# Side-chain changes in a minibinder against a Persicobacter YqgE/AlgH protein

The target was a YqgE/AlgH family protein from Persicobacter, and the sequence used may be one domain of it. Its binding site combined loops with a short acidic helical stretch and parts of neighboring strands. All structures and binding outcomes described here were predicted by computation, and none came from an assay.

Target sequence: MDFLSFENTLKPQSGDLLLAVPYLGDEHFERSVVLLVDHSEEETIGFTLNKPSVLSLEDVVSFHASSISLPLFIGGPVQQDTLHIIHAKEDARSAKIEVNKQIYWCADYEGLLREIEVEQGMQEQVRFFLGYSGWGKGQLEAELEGNSWIICRNVTKEMIFNVAPENLWAHILTEMGGKYKMFANYPLDPRMN

Starting 63-residue binder: QIDLYLKLVKIMKNGNFDDELKKLMEELSKETGMSIEDAKKIVRLLVRRFRKENGKFIPPPFR

Here is the predicted structure of the unmutated complex.
């Protein structure tokens, strides 16, 4: 498949999205979208953006805006008893690490929660995760060589935060255009289409 | 109930618990006949009890 070969030459970096390649002829596959928040030769850390938890934020932290039930996602299988936050608020006062030019990894969750409580609509640019996905040395590169992932680069806050999680995978592929649109229409179960 | 909470505590002490919480919700719904949404509400209340008794979820040290 020539339209996948372009993606196999990219080396992953922080701020990239990994999109699970659809498996033709297999009824068991997942349409996951993973944001890479840290990448080095020894370790890569990512958060799956579109896997809802059975829990909400108020179940795992004391949140002072008592009527707000904020969505919680499973970032990955590792350490699901830890809370991680990404956001697109460049002028946030809470400490943060730049993931890319528009996306930040929060370093001060209590500070960020206070900002969300006082700024109307800020929660729309924030996503909360339990746990993370990790790759050891060479592991992600081997998965890319095996065509398990499509890399999406130059990720914007609109690509992440302006799309419902259940639509995210297909939306990103459509935004990538060209041959990637073909994947966007691929059914989760081939028998259903 | 005491048995349900003890099951939940064992699940929550595993670092990869979300799938096991889903299974617990399904088991509770099946055993009692309640809807899955009602089972979810009960399990979520028990998670909040666990958090209160055992501490809060915390972010890992910044990398």
């Amino acid at each position: 498949m020539d339209f996948l070969s372009f993606e196999n030459t990219l080396k992953p970096q922080s701020g990239d999205l990994l999109l699970a390649v659809p498996y033709l002829g297999d009824e068991h596959f997942e349409r996951s979208v993973v944001l890479l928040v840290d990448h080095s030769e020894e370790e890569t850390i990512g958060f799956t953006l579109n896997k809802p938890s059975v829990l909400s934020l108020e179940d795992v932290v004391s949140f002072h805006a008592s009527s707000i039930s904020l969505p919680l996602f499973i970032g990955g299988p590792v350490q699901q008893d830890t809370l991680h936050i990404i956001h697109a608020k460049e002028d946030a006062r809470s400490a943060k690490i730049e993931v890319n030019k528009q996306i930040y990894w929060c370093a001060d969750y209590e500070g960020l929660l206070r900002e969300i409580e006082v700024e109307q609509g800020m929660q729309e640019q924030v996503r909360f995760f339990l746990g993370y996905s990790g790759w050891g040395k060479g592991q992600l590169e081997a998965e890319l060589e095996g065509n398990s992932w499509i890399i999406c680069r130059n990720v914007t806050k609109e690509m992440i935060f302006n799309v419902a999680p259940e639509n995210l995978w297909a939306h990103i592929l459509t935004e990538m255009g060209g041959k990637y649109k073909m994947f966007a229409n691929y059914p989760l179960d081939p028998r259903m289409n | 109930q005491i048995d349900l909470y003890l099951k939940l505590v064992k699940i929550m002490k595993n670092g990869n618990f979300d799938d096991e919480l889903k299974k617990l919700m399904e088991e509770l719904s099946k055993e009692t006949g309640m809807s899955i949404e009602d089972a979810k509400k009960i399990v979520r209340l028990l998670v909040r009890r666990f958090r209160k008794e055992n501490g809060k979820f915390i972010p890992p040290p910044f990398r």

In the starting model, helix 2 of the binder lay against the target's Ser53–Leu55 loop and Gln80. Arginines on helix 3 faced the target's Glu58 and Asp59, and the C-terminal tail reached Trp105 and Tyr109. Each step altered the baseline, meaning the best design up to that point, and was compared with it.

## Helix 2 and the target's Ser53–Leu55 loop

Step 1 made the change D18E near the start of helix 2. The binder's Asp18 packed against the target's Ser53 and Ile74, and hydrogen-bonded to Ser53 and the Val54 backbone, while its own backbone bonded to Gln80. Compared with the baseline, D18E produced tighter predicted binding and was carried forward. Glu18 made the same contacts, so they did not explain the gain. Its extra methylene may have let the carboxylate reach these partners with less strain.

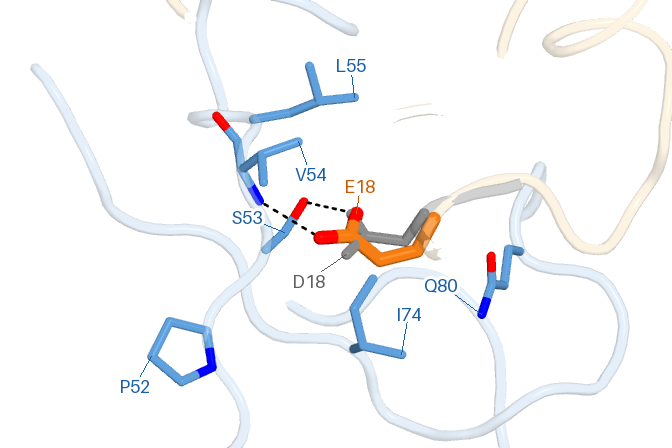
The D18E change beside target Ser53, Val54, Ile74 and Gln80, with the old side chain gray, the new one orange and target residues blue. These views use one predicted model apiece and draw its polar contacts as dashes; only those that persist from model to model count as bonds in the text.

Step 2 introduced E18P, replacing the glutamate that linked the target's Ser53, Val54, Ile74 and Gln80. According to the model, binding moved sharply downward, and Glu18 was retained. The variant could not be placed reliably on the target. Proline has neither a polar side chain nor a backbone amide hydrogen, so it probably could not sustain the hydrogen bonds made here.

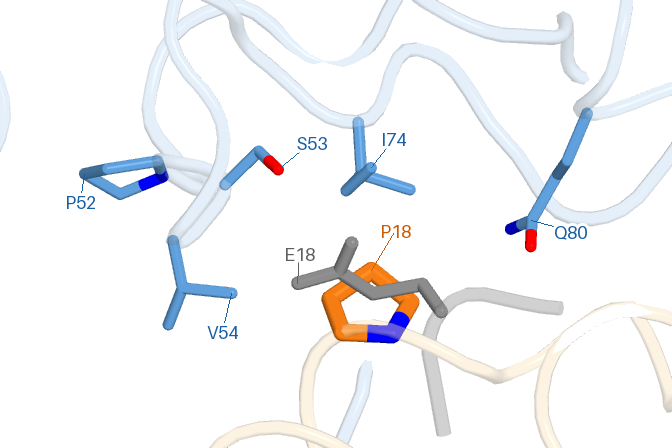
The E18P change, shown with target Ser53, Val54, Ile74 and Gln80.

Step 3 tested L21Y one helical turn further on, where the binder's Leu21 rested against the target's Val54 and Leu55. The variant was expected to bind far less tightly than the baseline and was set aside. No dependable bound structure emerged. A rigid aromatic ring tipped with a hydroxyl was probably too bulky for this small aliphatic patch.

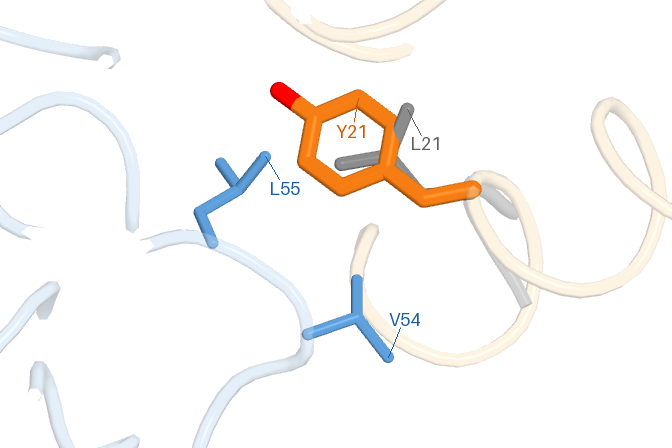
The L21Y change next to target Val54 and Leu55.

Step 4 applied L21K to the same leucine and its contact with the target's Val54 and Leu55. Predicted affinity turned out much lower, so Leu21 stayed. The binder's position on the target was again uncertain. Lysine would have brought a charge among nonpolar side chains, where the cost of shedding water was unlikely to be repaid.

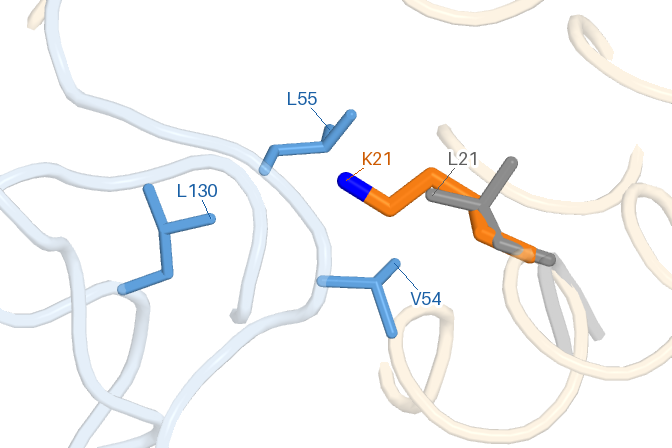
The L21K change with target Val54, Leu55 and Leu130.

In step 5, L21I exchanged the leucine lying on the target's Val54 and Leu55 for its isomer. The computed call was weaker binding, and the baseline stood. Ile21 still touched Val54 but no longer reached Leu55. Isoleucine branches closer to the backbone, which suggested that this position depended on shape as well as hydrophobicity.

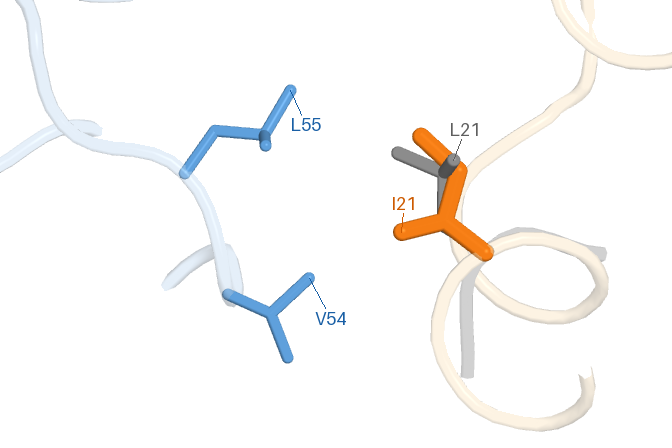
The L21I change alongside target Val54 and Leu55.

## The binder's tail and the contacts around target Val60 and Gln80

Step 6 made the change P61G in the tail, where the binder's Pro61 leaned on the target's Tyr109. It produced roughly equivalent predicted binding and was not adopted. Gly61 had no persistent contact with the target. Neither the ring's packing nor its stiffening of the backbone appeared to contribute much in this baseline.

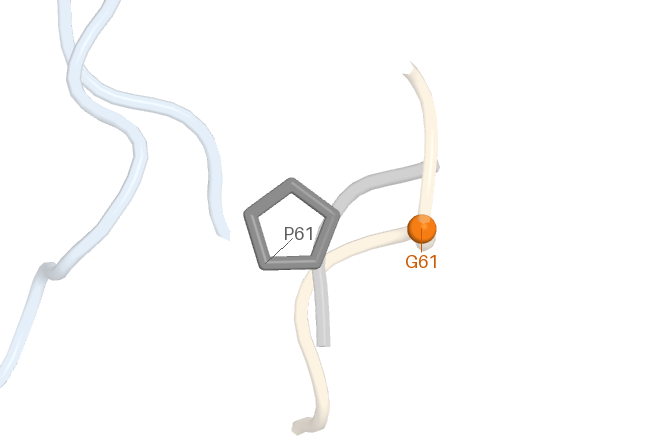
The P61G change, with the old binder laid onto the new pose and no target residue near enough to be drawn.

Step 7 combined F17R/R51A/F62W. The binder's Phe17, on helix 2, packed against the target's Gln80, Asp81 and Leu130, with a backbone hydrogen bond to Gln80. Arg51, on helix 3, lay across target Val60 and Val61 and bonded to the backbone of Glu58 and Val61, while Phe62 in the tail touched target Trp105. Modelled binding fell steeply, and the set was discarded.

Arg17 hydrogen-bonded with Gln80 and stayed against Asp81 but lost Leu130. Ala51 kept only the contact with Val60, and Trp62 remained on Trp105. The binder's Asn16 also lost its hold on target Pro77 and Gln80. Reduced nonpolar packing and the missing Arg51 hydrogen bonds were both plausible causes, but no single change could be blamed.

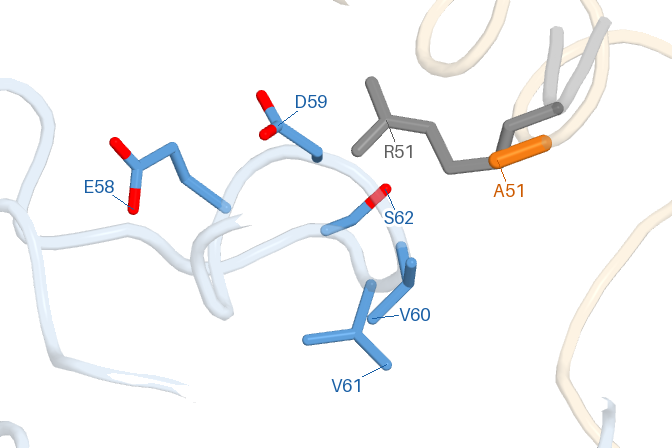
The R51A change from the triple variant, with target Glu58, Asp59, Val60 and Val61.

## Helices 2 and 3 around target Val54

Step 8 introduced K40Q on helix 3, where the binder's Lys40 packed against the target's Val54. The variant was expected to bind more tightly than the baseline, and it became the new baseline. Gln40 formed a hydrogen bond to the Val54 backbone. A neutral amide probably suited this spot because it could satisfy a main-chain polar group without holding a charge beside the valine.

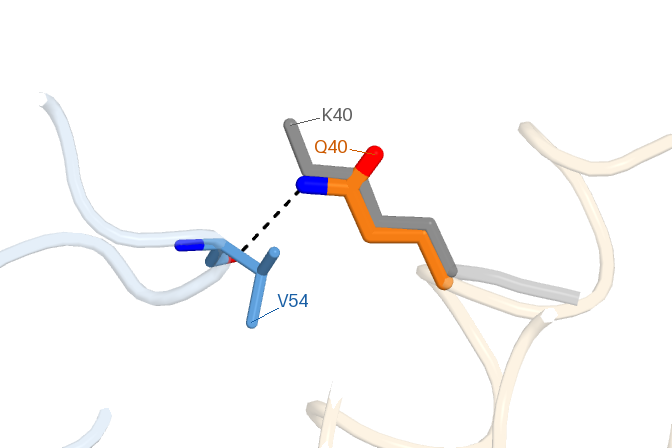
The K40Q change beside target Val54.

Step 9 tested E18R. In this baseline, the binder's Glu18 packed against the target's Ser53, Val54 and Ile74 and kept its hydrogen bonds with Ser53, Val54 and Gln80. Computed affinity turned out far lower, and the change was dropped. The model gave no trustworthy arrangement of the complex. Arginine is longer, oppositely charged and a hydrogen-bond donor, so it probably could not stand in for a carboxylate acceptor.

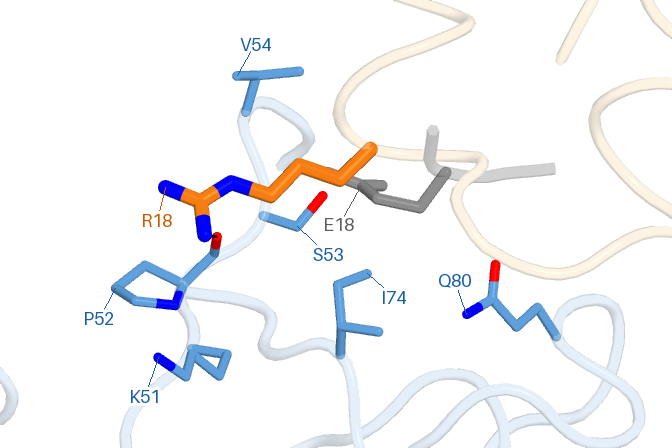
The E18R change with target Lys51, Ser53, Val54, Ile74 and Gln80.

Step 10 applied Q40E to the binder glutamine that bonded to the target's Val54 backbone. The prediction was that binding went down, so Gln40 remained. Glu40 made no lasting contact with the target. Glutamate has nearly the same shape, but its charged side chain cannot donate a hydrogen bond, which suggested that the glutamine had been donating to a backbone carbonyl. Repulsion from the target's Glu58 and Asp59 may have added to the loss.

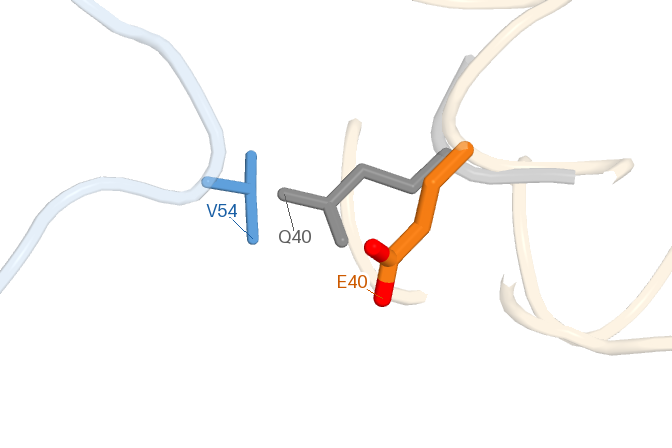
The Q40E change next to target Val54.

In step 11, E18D shortened the binder side chain lying against the target's Ser53, Val54 and Ile74, restoring the starting residue in the presence of Gln40. This produced looser predicted binding, and Glu18 was kept. Asp18 preserved the hydrogen bonds but did not pack against Val54. The outcome agreed with step 1 and suggested that glutamate's extra reach gave the closer fit.

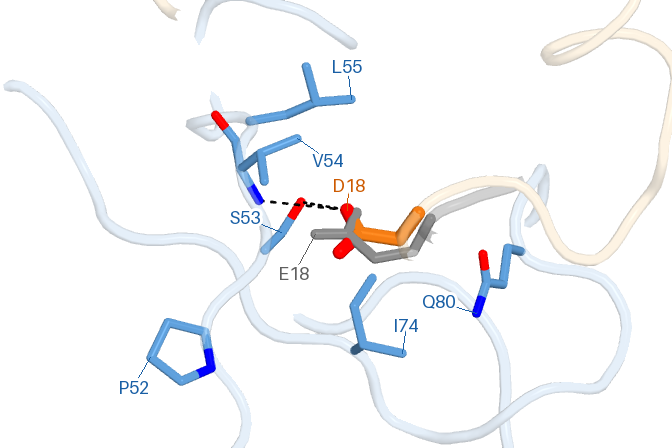
The E18D change, shown with target Ser53, Val54, Ile74 and Gln80.

## The binder's loops and the target's Pro77–His84 segment

Step 12 combined N16S/K56G/P60N. The binder's Asn16, in the loop before helix 2, touched the target's Pro77 and hydrogen-bonded to Gln80, whereas Lys56 and Pro60 in the tail had no stable target contacts. In the model, binding moved upward, and all three changes were carried forward.

Ser16 bonded to the backbone of Pro77, and Gly56 remained out of contact. Asn60 paired backbone to backbone with target Leu83 and also bonded to the Cys106 backbone. The binder's unchanged Ile58 gained main-chain hydrogen bonds with target Asp81 and Leu83 and packed against Thr82. A flexible glycine and the removal of a proline may have let the tail settle along the target like an added strand, although the individual contributions were not separated.

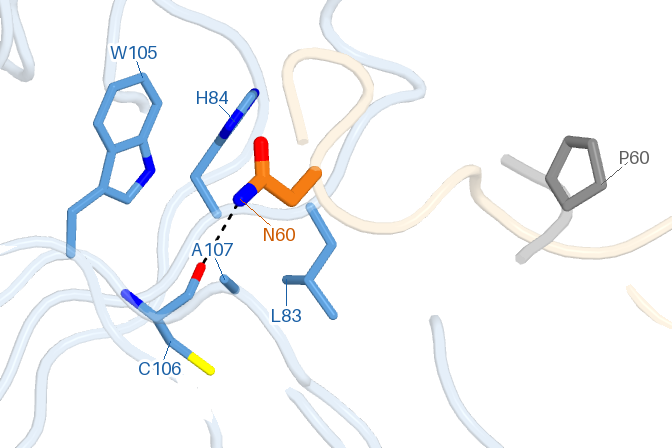
The P60N change from the triple variant, with the old binder laid onto the new pose, beside target Leu83, His84, Trp105 and Cys106.

Step 13 made the change P59W, replacing a tail proline that rested on the target's Tyr109. The variant was expected to bind about as well as the baseline and was not taken forward. Trp59 packed among target Val61, Leu83, Ile85, Tyr109 and Phe128. This broader hydrophobic contact did not account for the level outcome, though the cost of fitting a large ring may have offset it.

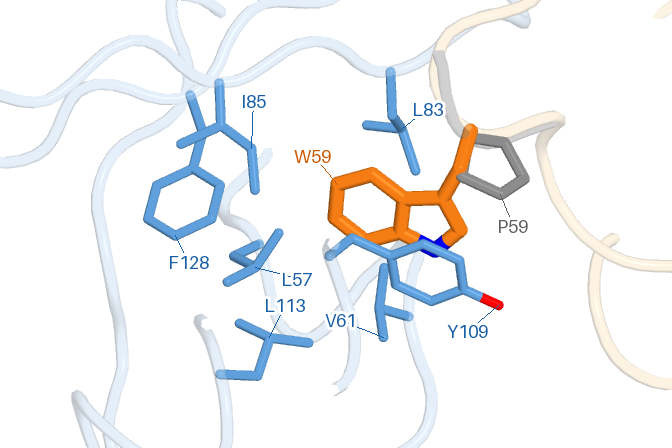
The P59W change among target Val61, Leu83, Ile85, Tyr109 and Phe128.

Step 14 tested I58V. The binder's Ile58 packed against the target's Thr82 and made main-chain hydrogen bonds with Asp81 and Leu83. Predicted affinity turned out essentially unchanged, and Ile58 was left in place. Val58 kept those bonds but lost the Thr82 contact, and the binder's Arg51 lost a hydrogen bond to the target's Asp59 backbone. Both side chains are β-branched and suit an extended chain, so the backbone pairing probably mattered more than the extra methyl group.

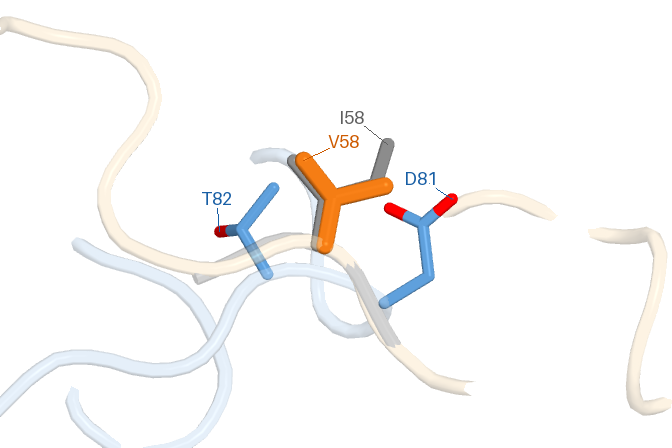
The I58V change with target Asp81 and Thr82.

Step 15 introduced P59K at the binder proline that touched the target's Tyr109. The computed call was stronger binding, and the change was adopted. Lys59 packed against target Asp81, formed a salt bridge with it and paired with its backbone. The neighboring Ile58 gave up its own main-chain bond to Asp81 and gained packing against Val60, Asp81 and Leu83, while the binder's Phe57 lost contact with Asp81 and Leu130. Tryptophan had also freed the backbone amide without a predicted gain, so the charge pairing and the accompanying shift of the tail were the likelier explanation.

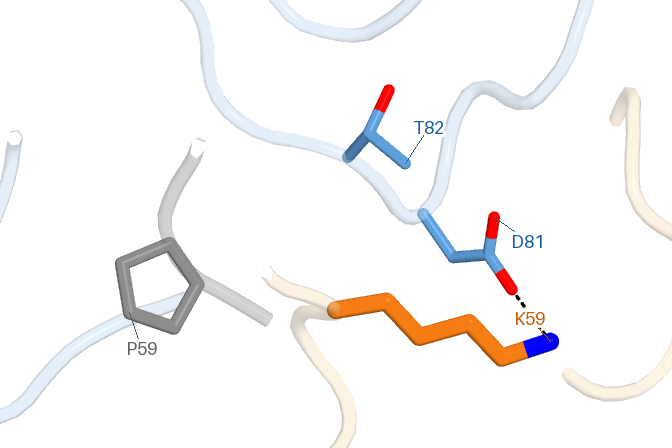
The P59K change, with the old binder laid onto the new pose, beside target Asp81 and Thr82.

## The assembled interface

The best design carried N16S/D18E/K40Q/K56G/P59K/P60N. It was predicted to bind far better than the starting binder, and its interface was modelled with confidence.

Final binder sequence: QIDLYLKLVKIMKNGSFEDELKKLMEELSKETGMSIEDAQKIVRLLVRRFRKENGGFIKNPFR

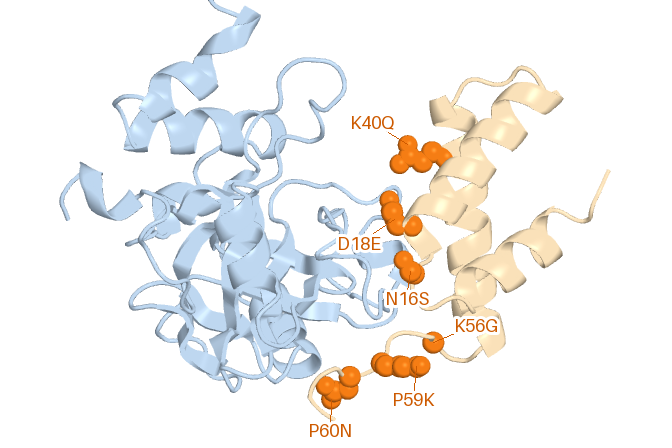
The whole final complex, with the target pale blue, the binder pale orange and the side chains that differ from the start as orange spheres.

The predictions favored a close fit around the target's Ser53–Leu55 loop. Binder position 18 did best with glutamate, which hydrogen-bonded to Ser53 and the Val54 backbone. Position 21 called for leucine spanning Val54 and Leu55, and position 40 for a neutral amide directed at the Val54 backbone.

Beside this loop, the favored design kept the binder's Phe17 on target Gln80, Asp81 and Leu130, and Arg51 along the Glu58–Val61 backbone, although these two were only ever changed together. Binder Arg44 and Arg48 supplied salt bridges to the target's acidic helix but were not varied.

In the tail, the models favored lysine at position 59 facing target Asp81, with Ile58 and Phe62 covering nonpolar surface that included target Leu83 and Trp105. Ser16, Gly56 and Asn60 were favored only as a group, and Asn60 no longer made a steady contact in the final model. Tryptophan at 59, valine at 58 and glycine at 61 made little predicted difference when tested. The predictions argued most strongly against proline or arginine at 18, tyrosine or lysine at 21, and the F17R/R51A/F62W combination, and less strongly against aspartate at 18, isoleucine at 21 and a charged residue at 40.